The binder covers a mixed surface of loops, strands and helices on an alpha/beta hydrolase fold-3 domain-containing protein from Magnoliopsida, where prolines and aromatic rings lie among charged side chains. Every structure and outcome here comes from computation, and none from measurement.

Target: MEFSAPAVAADDEVEFEFPPLFRAYRSGRVERFSGTDKVPPSLDPATGVDSKDAIIDPSTGVFARLYRPPATADGKKLPILFYIHGGGFCIESCATPLYHRHLNALSSLTPLLAVSIDYRLAPEHRLPAAYDDSLTALRWVFSHADPWLAQHGDFSRVFVAGDSAGANIAHHVALRAAAEGLAIKGLALIHPFFWGSVPVGSEPTEPDFRAPHDRFWKYIFPETEGMDDHRRNPVADGAPSLADLKCEQVLVTVAEKDLLRDRGTLYYEKLNESGWNGEAELFVSQEVGHVFHLFHPETELGKAKINLLVDFFRK

Starting design, a 66-residue minibinder: VTPSELADLIDGLPDDRRAALRWFLFVQYNGVDPGDLSDDSDDISDDDLEDAYDALRRYVESAQRR

A model of the two together, with the target as the first chain:
């Protein structure tokens, strides 16, 4: 009889924490306390939307969940939505109930084909992994390799969107796509995570309030250029010009009670000042907070927000 | 779960972790400052309160098992 392997007996030292999201250990183990539940792809009985998972990159395990609405019989092709989930770069998945419900709804109501990507999370895969994975997935969309996209997708109407950290990634993917000649019709930045070393608007100015995210940023992005790195602060001095976006339409949405509101409005203002040759819209949801429409889609404000997004993706 | 119970869990954290939690709670729960939570407050919905409490409790319980 061989010995049964003993449990690893040594205490595993905590390396970093950002409560209540995660705790990282020196061994490389990560405990997450939110955004960990997954649901399988399915034919959704509430919407009739079908979904499947497709491997983007077998070497990393990056995949996407694709959403196909009930067939329209007329042979017309549908817009393609490339969606990037939020969660501070460190939690959530395209497969969590929150995002699965959201993409079923958007796919059904627009209608559209959606590609919801599952980029690698920090801290196991520190930035820039999430940005690189998301660009790899967008290239995969444009490769026409997926049968649902090839058969039903209108590649002249590819939209890129994301919420929170996913909106941050969406912006930077759109810039890199522009540089590579990948033609994006529109970009939707939903309650985007942007930040910076100098407070703007109504942001709290207290050093003790601001320091934890500076430490978090350095932890998840060790090679960062600092607290005004253009991936964190896209309007910082020395950042790539917002005029380098090549998409025709940008929608920025913010919520009145969201800590991140003023960074979203600043982005919108700077985009309009940049000389970018497209149309930008800013929408402010009143009396609500960060990504309320994901958590409370059935409220009047949640429905209005979803319809705003649907209208944008119909362009 | 009550706002006072959430506040008690928060008060049990070291200062640096409380500061990180303040940032998270401001982002996630409509700018609610945990230092202002009371049982008389309606600044946080019951569902959001329960979600915050569950996540924080899982975090605290994990530390105690070490």

The binder's second helix runs from the target's P19, P20 and L21 across to F209, H213, L259 and F295. Its third helix lies against the target's E17, R23 and F33. Mutations always refer to the binder, and each variant is built on and compared with the best design so far.

## Variant 1: positions 19 and 28

A19→N + Q28→R is predicted to improve binding. On the second helix, A19 only grazes the target's D208 and P212, whereas the larger, polar asparagine settles against D208. Arginine lies on the target's F295 as glutamine did, and its flat, positively charged tip may suit that ring better. Either mutation could be responsible, and both are carried forward.

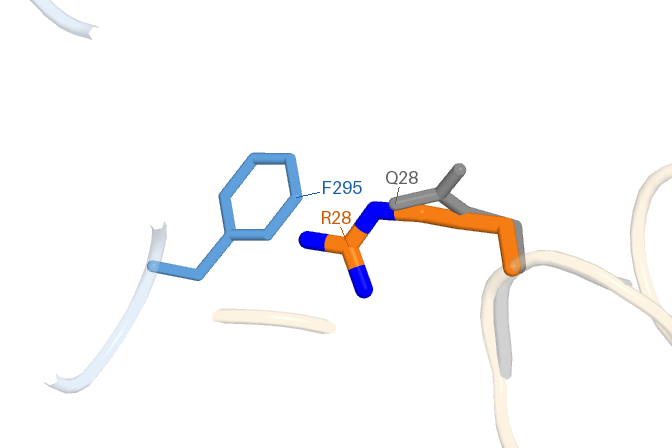
Q28→R beside the target's F295, with the old side chain in gray, the new one in orange and target residues in blue. These views use one predicted model apiece and draw its polar contacts as dashes; only those that persist from model to model count as bonds in the text.

## Variant 2: positions 17 and 23

R17→L + W23→F is predicted to be harmless but brings no gain. Leucine trades a salt bridge with the target's E17 for nonpolar contact with E17 and P19. Phenylalanine keeps tryptophan's contacts with the target's F209, H213 and L259 and touches W195 instead of F193, so a smaller ring seems to serve here. The best design so far stands.

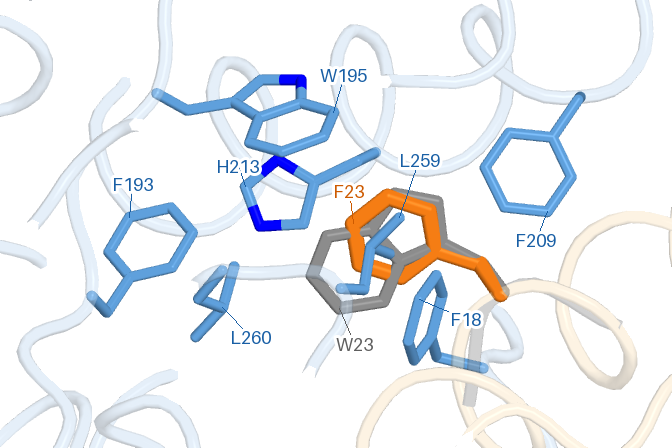
W23→F among the target's F193, W195, F209, H213 and L259.

## Variant 3: positions 24 and 28

F24→Y + R28→K comes out behind in the prediction and is dropped. Tyrosine still meets the target's P20 and L21, and lysine still meets F295, while the binder's R22 loses a salt bridge with the target's E206. A hydroxyl may be unwelcome on this nonpolar patch, or lysine may cover the ring less well than arginine.

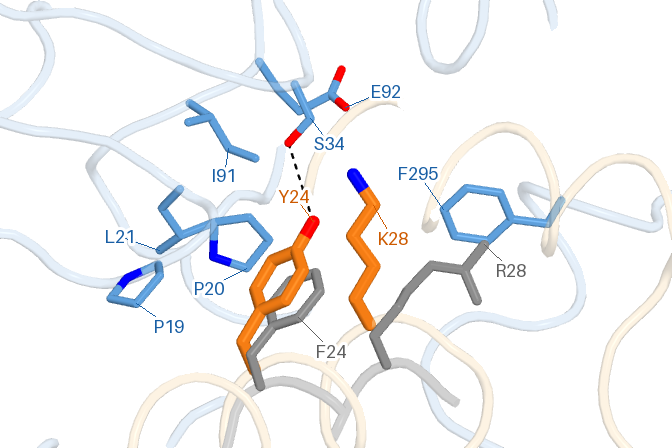
F24→Y + R28→K with the target's P20, L21 and F295.

## Variant 4: positions 20, 21 and 59

A20→L + L21→F + Y59→L is computed to be unfavorable. The variant cannot be placed reliably on the target, so its contacts are unknown. Beforehand, the binder's A20 and L21 both rest against the target's P19, and Y59 hydrogen-bonds to the target's E17 and R23. Larger side chains may crowd the proline, and leucine at 59 has neither ring nor hydroxyl. None is kept.

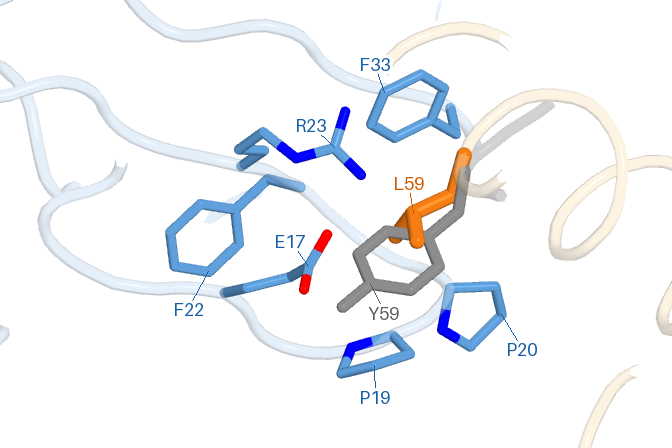
Y59→L near the target's E17, P19, R23 and F33.

## Variant 5: positions 24 and 28

F24→L + R28→E is predicted to be very harmful, and no dependable bound arrangement emerges. Leucine removes the ring that covered the target's P20 and L21, while glutamate puts a negative charge where arginine met the electron-rich ring of the target's F295. Either could explain the loss, so F24 and R28 stay.

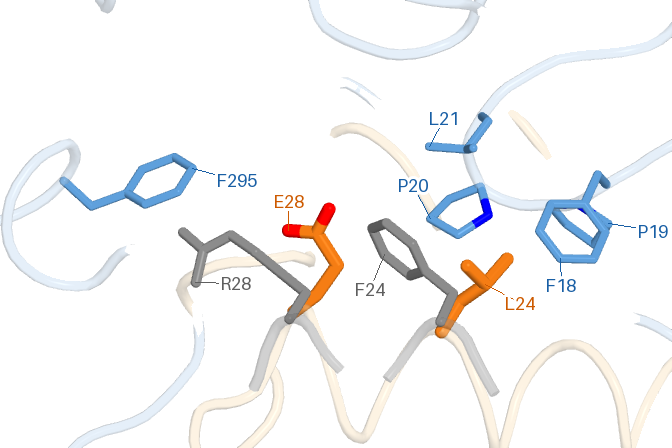
F24→L + R28→E with the target's P20, L21 and F295.

## Variant 6: positions 28, 55 and 59

R28→S + A55→K + Y59→F is predicted to impair binding. The short serine no longer reaches the target's F295. On the third helix, lysine adds the target's S34 to alanine's contact with P20, and phenylalanine keeps tyrosine's neighbors but cannot hydrogen-bond to E17. The binder's R17 also comes near the like-charged target R23. The losses plausibly outweigh the added contact, and the variant is set aside.

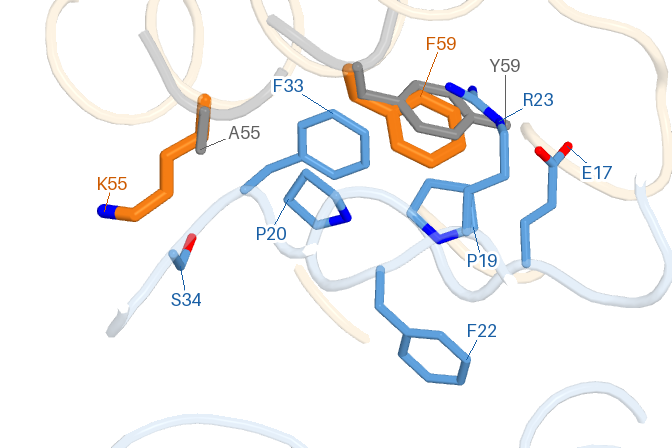
A55→K + Y59→F near the target's E17, P20, F33 and S34.

## Variant 7: positions 23, 26 and 63

W23→F + F26→A + A63→Y comes out far ahead in the prediction. F23 again reaches the target's W195. Alanine keeps the old ring's contacts with the target's F209 and L259 and adds a backbone-to-backbone hydrogen bond with L259. Y63, like the alanine before it, only brushes the target's R23.

Nearby, the binder's V27 gains the target's L260, Y29 gains K257, and R28 bonds backbone to backbone with H290, although hydrogen bonds to the target's G289 and H296 are lost. Smaller side chains may let the second helix sit closer to these loops. No mutation is tested alone, and all three are carried forward.

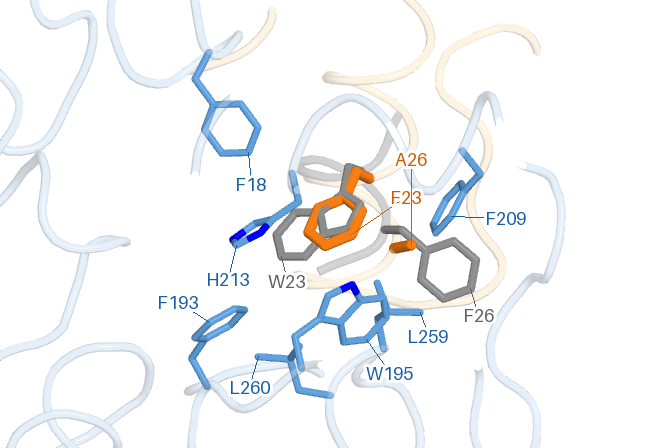
W23→F + F26→A with the target's W195, F209, H213, L259 and L260.

## Variant 8: positions 19, 24 and 66

N19→D + F24→L + R66→Y is computed to be strongly unfavorable, and the model finds no trustworthy placement. Aspartate would bring a like charge to the target's D208, and leucine again removes the ring from its P20 and L21. Tyrosine replaces the terminal arginine that hydrogen-bonded to the target's Y25 and D12 backbone. The blame cannot be divided, and nothing is kept.

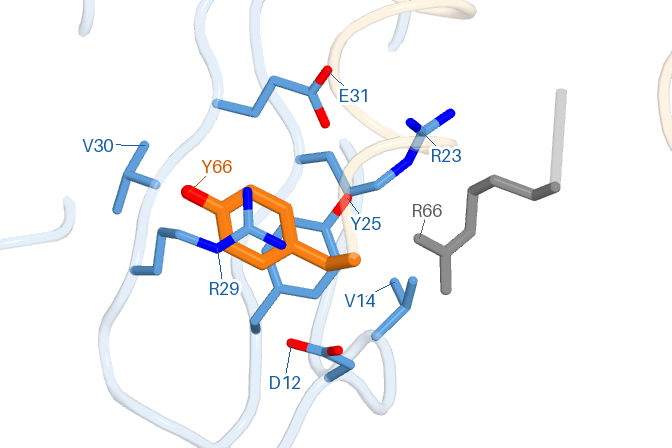
R66→Y, laid onto the earlier design's pose, near the target's D12, R23 and Y25.

## Variant 9: positions 30 and 59

N30→L + Y59→F is predicted to impair binding severely. In the loop after the second helix, leucine loses asparagine's backbone hydrogen bond and most of its contact with the target's K257. The binder's G31 picks up such a bond while Y29 loses contact, suggesting a shifted loop. F59 keeps its neighbors but lacks the hydrogen bond to the target's E17. Both mutations are discarded.

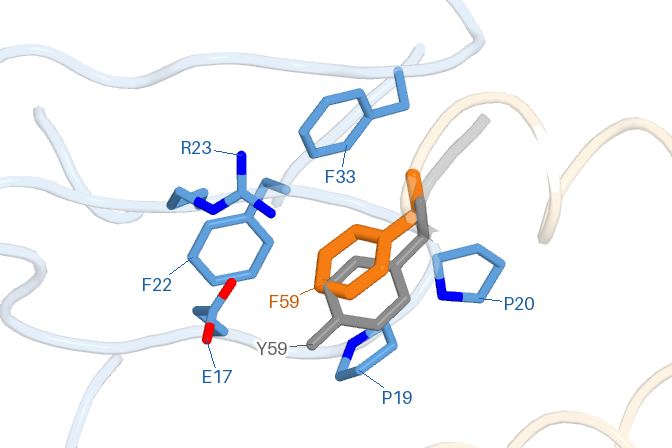
Y59→F with the target's E17, P19, P20 and F33.

## Variant 10: positions 1 and 55

V1→M + A55→Y is predicted to be helpful. Residue 1 makes no lasting contact in either form. Alanine at 55 touches only the target's P20, whereas tyrosine spans P20, L21 and S34, and the binder's R28 gains contact with the target's H290. A ring covering more of this largely nonpolar patch is the likelier cause, though it is not tested alone. This becomes the best design so far.

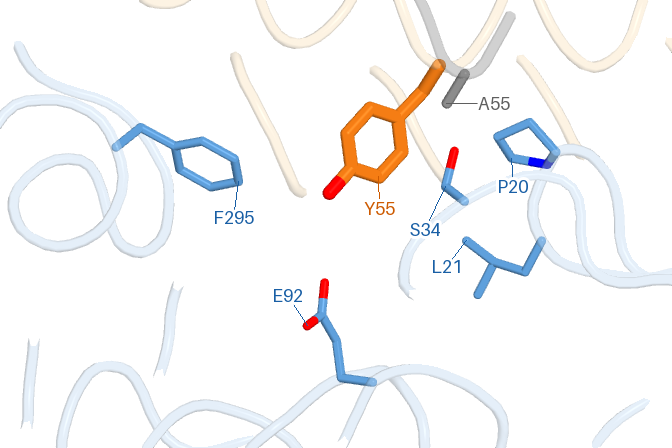
A55→Y beside the target's P20, L21 and S34.

## Variant 11: positions 31 and 53

G31→K + Y53→Q comes out behind in the prediction and is not adopted. Neither position holds on to the target before or after, so direct contacts do not explain the result. Elsewhere, the binder gains contacts with the target's V14 and F18, but Y29, D51 and Y55 lose theirs with K257, F295 and P20, respectively. The binder's own shape may have changed.

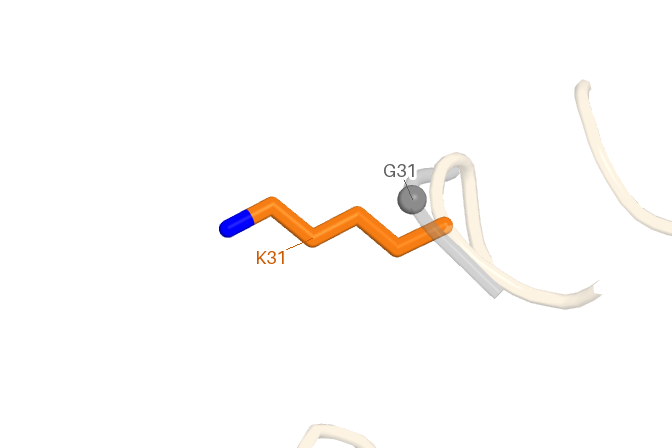
G31→K, with no target residue close enough to be drawn.

## Variant 12: positions 15, 17 and 30

D15→A + R17→L + N30→G leaves predicted binding about the same. Position 15 stays clear of the target, and L17 again exchanges the salt bridge for nonpolar contact with the target's E17. Glycine gives up asparagine's snug contact with the target's K257 and D258 but, unlike leucine, preserves the backbone hydrogen bond to K257. The best design so far is unchanged.

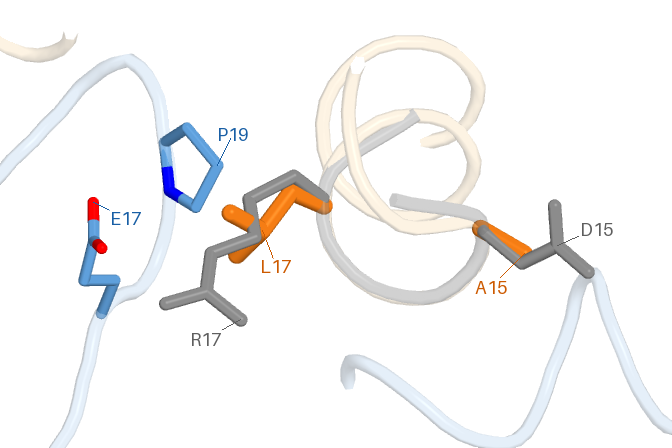
R17→L + D15→A with the target's E17 and P19.

## Variant 13: positions 17 and 30

R17→L + N30→G is computed to be neutral and is not kept. Both residues make the same contacts as in the previous variant, and the similar outcome implies that D15→A matters little. At position 30, the backbone bond to the target's K257 appears to count for more than the asparagine side chain.

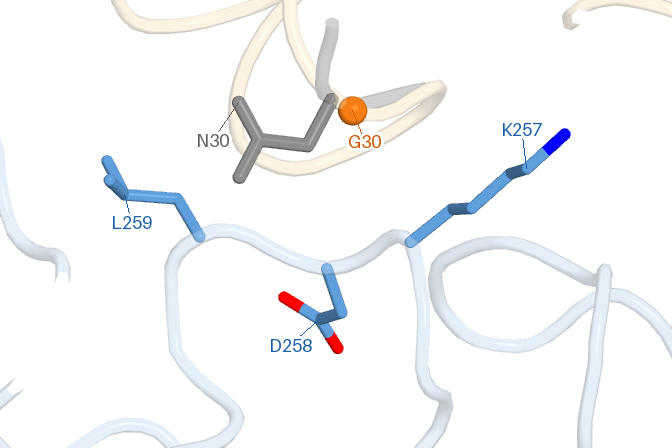
N30→G beside the target's K257, D258 and L259.

## Variant 14: positions 56, 59 and 63

L56→Y + Y59→F + Y63→L falls far behind in the prediction. Position 56 loses its faint contact with the target's P20, and position 63 still only skims its R23. F59 retains the target's P19 and F33 but loses P20 and E17, hydrogen bond included. Every variant that replaces Y59 fares worse, which points to its hydroxyl, although other mutations always accompany the change. All three are dropped.

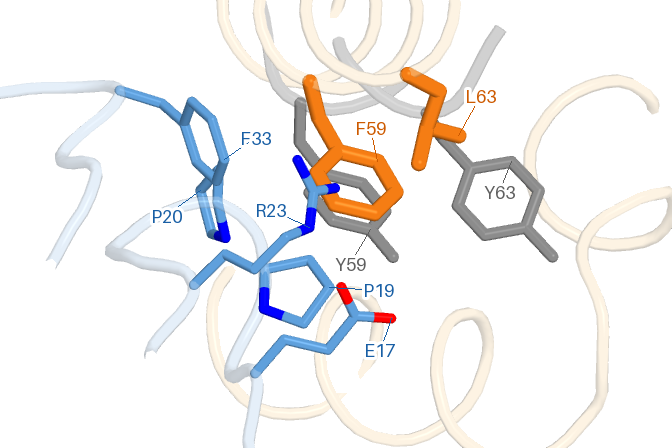
Y59→F + Y63→L near the target's E17, P19, R23 and F33.

## Variant 15: positions 22, 55 and 66

R22→W + Y55→F + R66→M is predicted to be highly harmful. Despite its bulk, tryptophan hardly reaches the target's F209, where arginine lay against the ring. F55 keeps the target's P20 and S34 but loses L21. Methionine removes a like charge near the target's R23, but also the hydrogen bond to its D12 backbone. These losses may add up, and the variant is rejected.

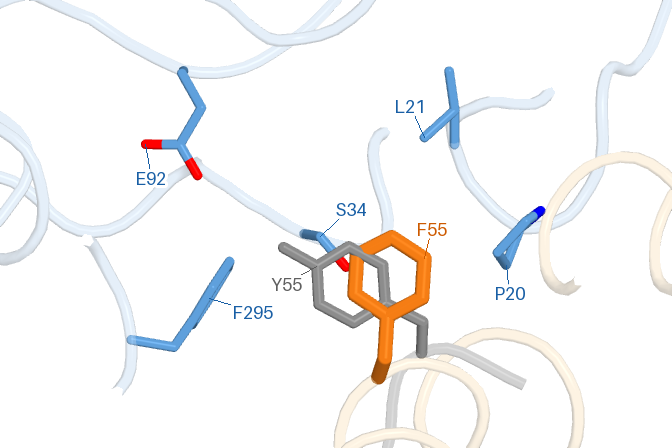
Y55→F with the target's P20, L21 and S34.

## Variant 16: positions 12 and 17

G12→A + R17→L is predicted to be harmless, with no advantage, and is not retained. Position 12, on the first helix, has no stable target contact either way. Leucine rests against the target's E17 and P19 without the salt bridge. All variants with R17→L come out about level, so nonpolar contact seems able to replace that charge pair.

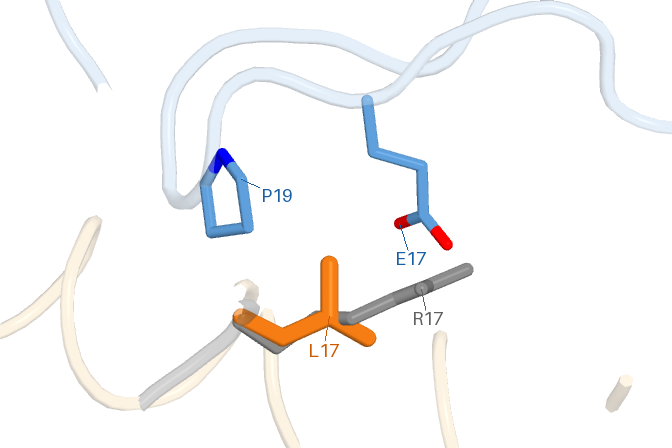
R17→L beside the target's E17 and P19.

The best design overall is variant 10, which carries V1→M + A19→N + W23→F + F26→A + Q28→R + A55→Y + A63→Y. It is predicted to bind far better than the starting design, with a confidently modelled interface.

Final design: MTPSELADLIDGLPDDRRNALRFFLAVRYNGVDPGDLSDDSDDISDDDLEDAYDYLRRYVESYQRR

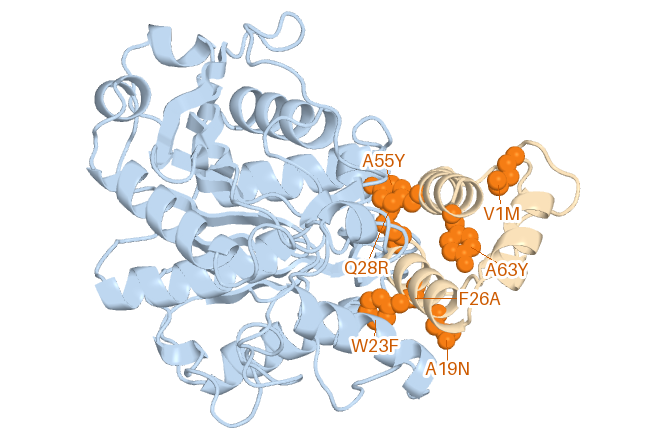
The whole final complex, with the target in pale blue, the binder in pale orange and side chains that differ from the start as orange spheres.

Because the mutations come in groups, the preferences at single positions are inferences. On the second helix, the predictions favor F23 against the target's W195, F209, H213 and L259, with a small residue at 26 and backbone hydrogen bonds to the target's K257, L259 and H290. They favor arginines at 22 and 28 against the target's F209 and F295, and a neutral asparagine at 19 beside its D208. The target's P20 and L21 suit the rings of F24 and Y55. Y59 offers a hydroxyl to the target's E17, and R66 reaches its D12 backbone.

Position 17 accepts arginine or leucine, and position 30 asparagine or glycine. The predictions argue against acidic residues at 19 and 28, added bulk at 20 and 21, leucine at 24 or 30, and removing the tyrosine hydroxyl at 59.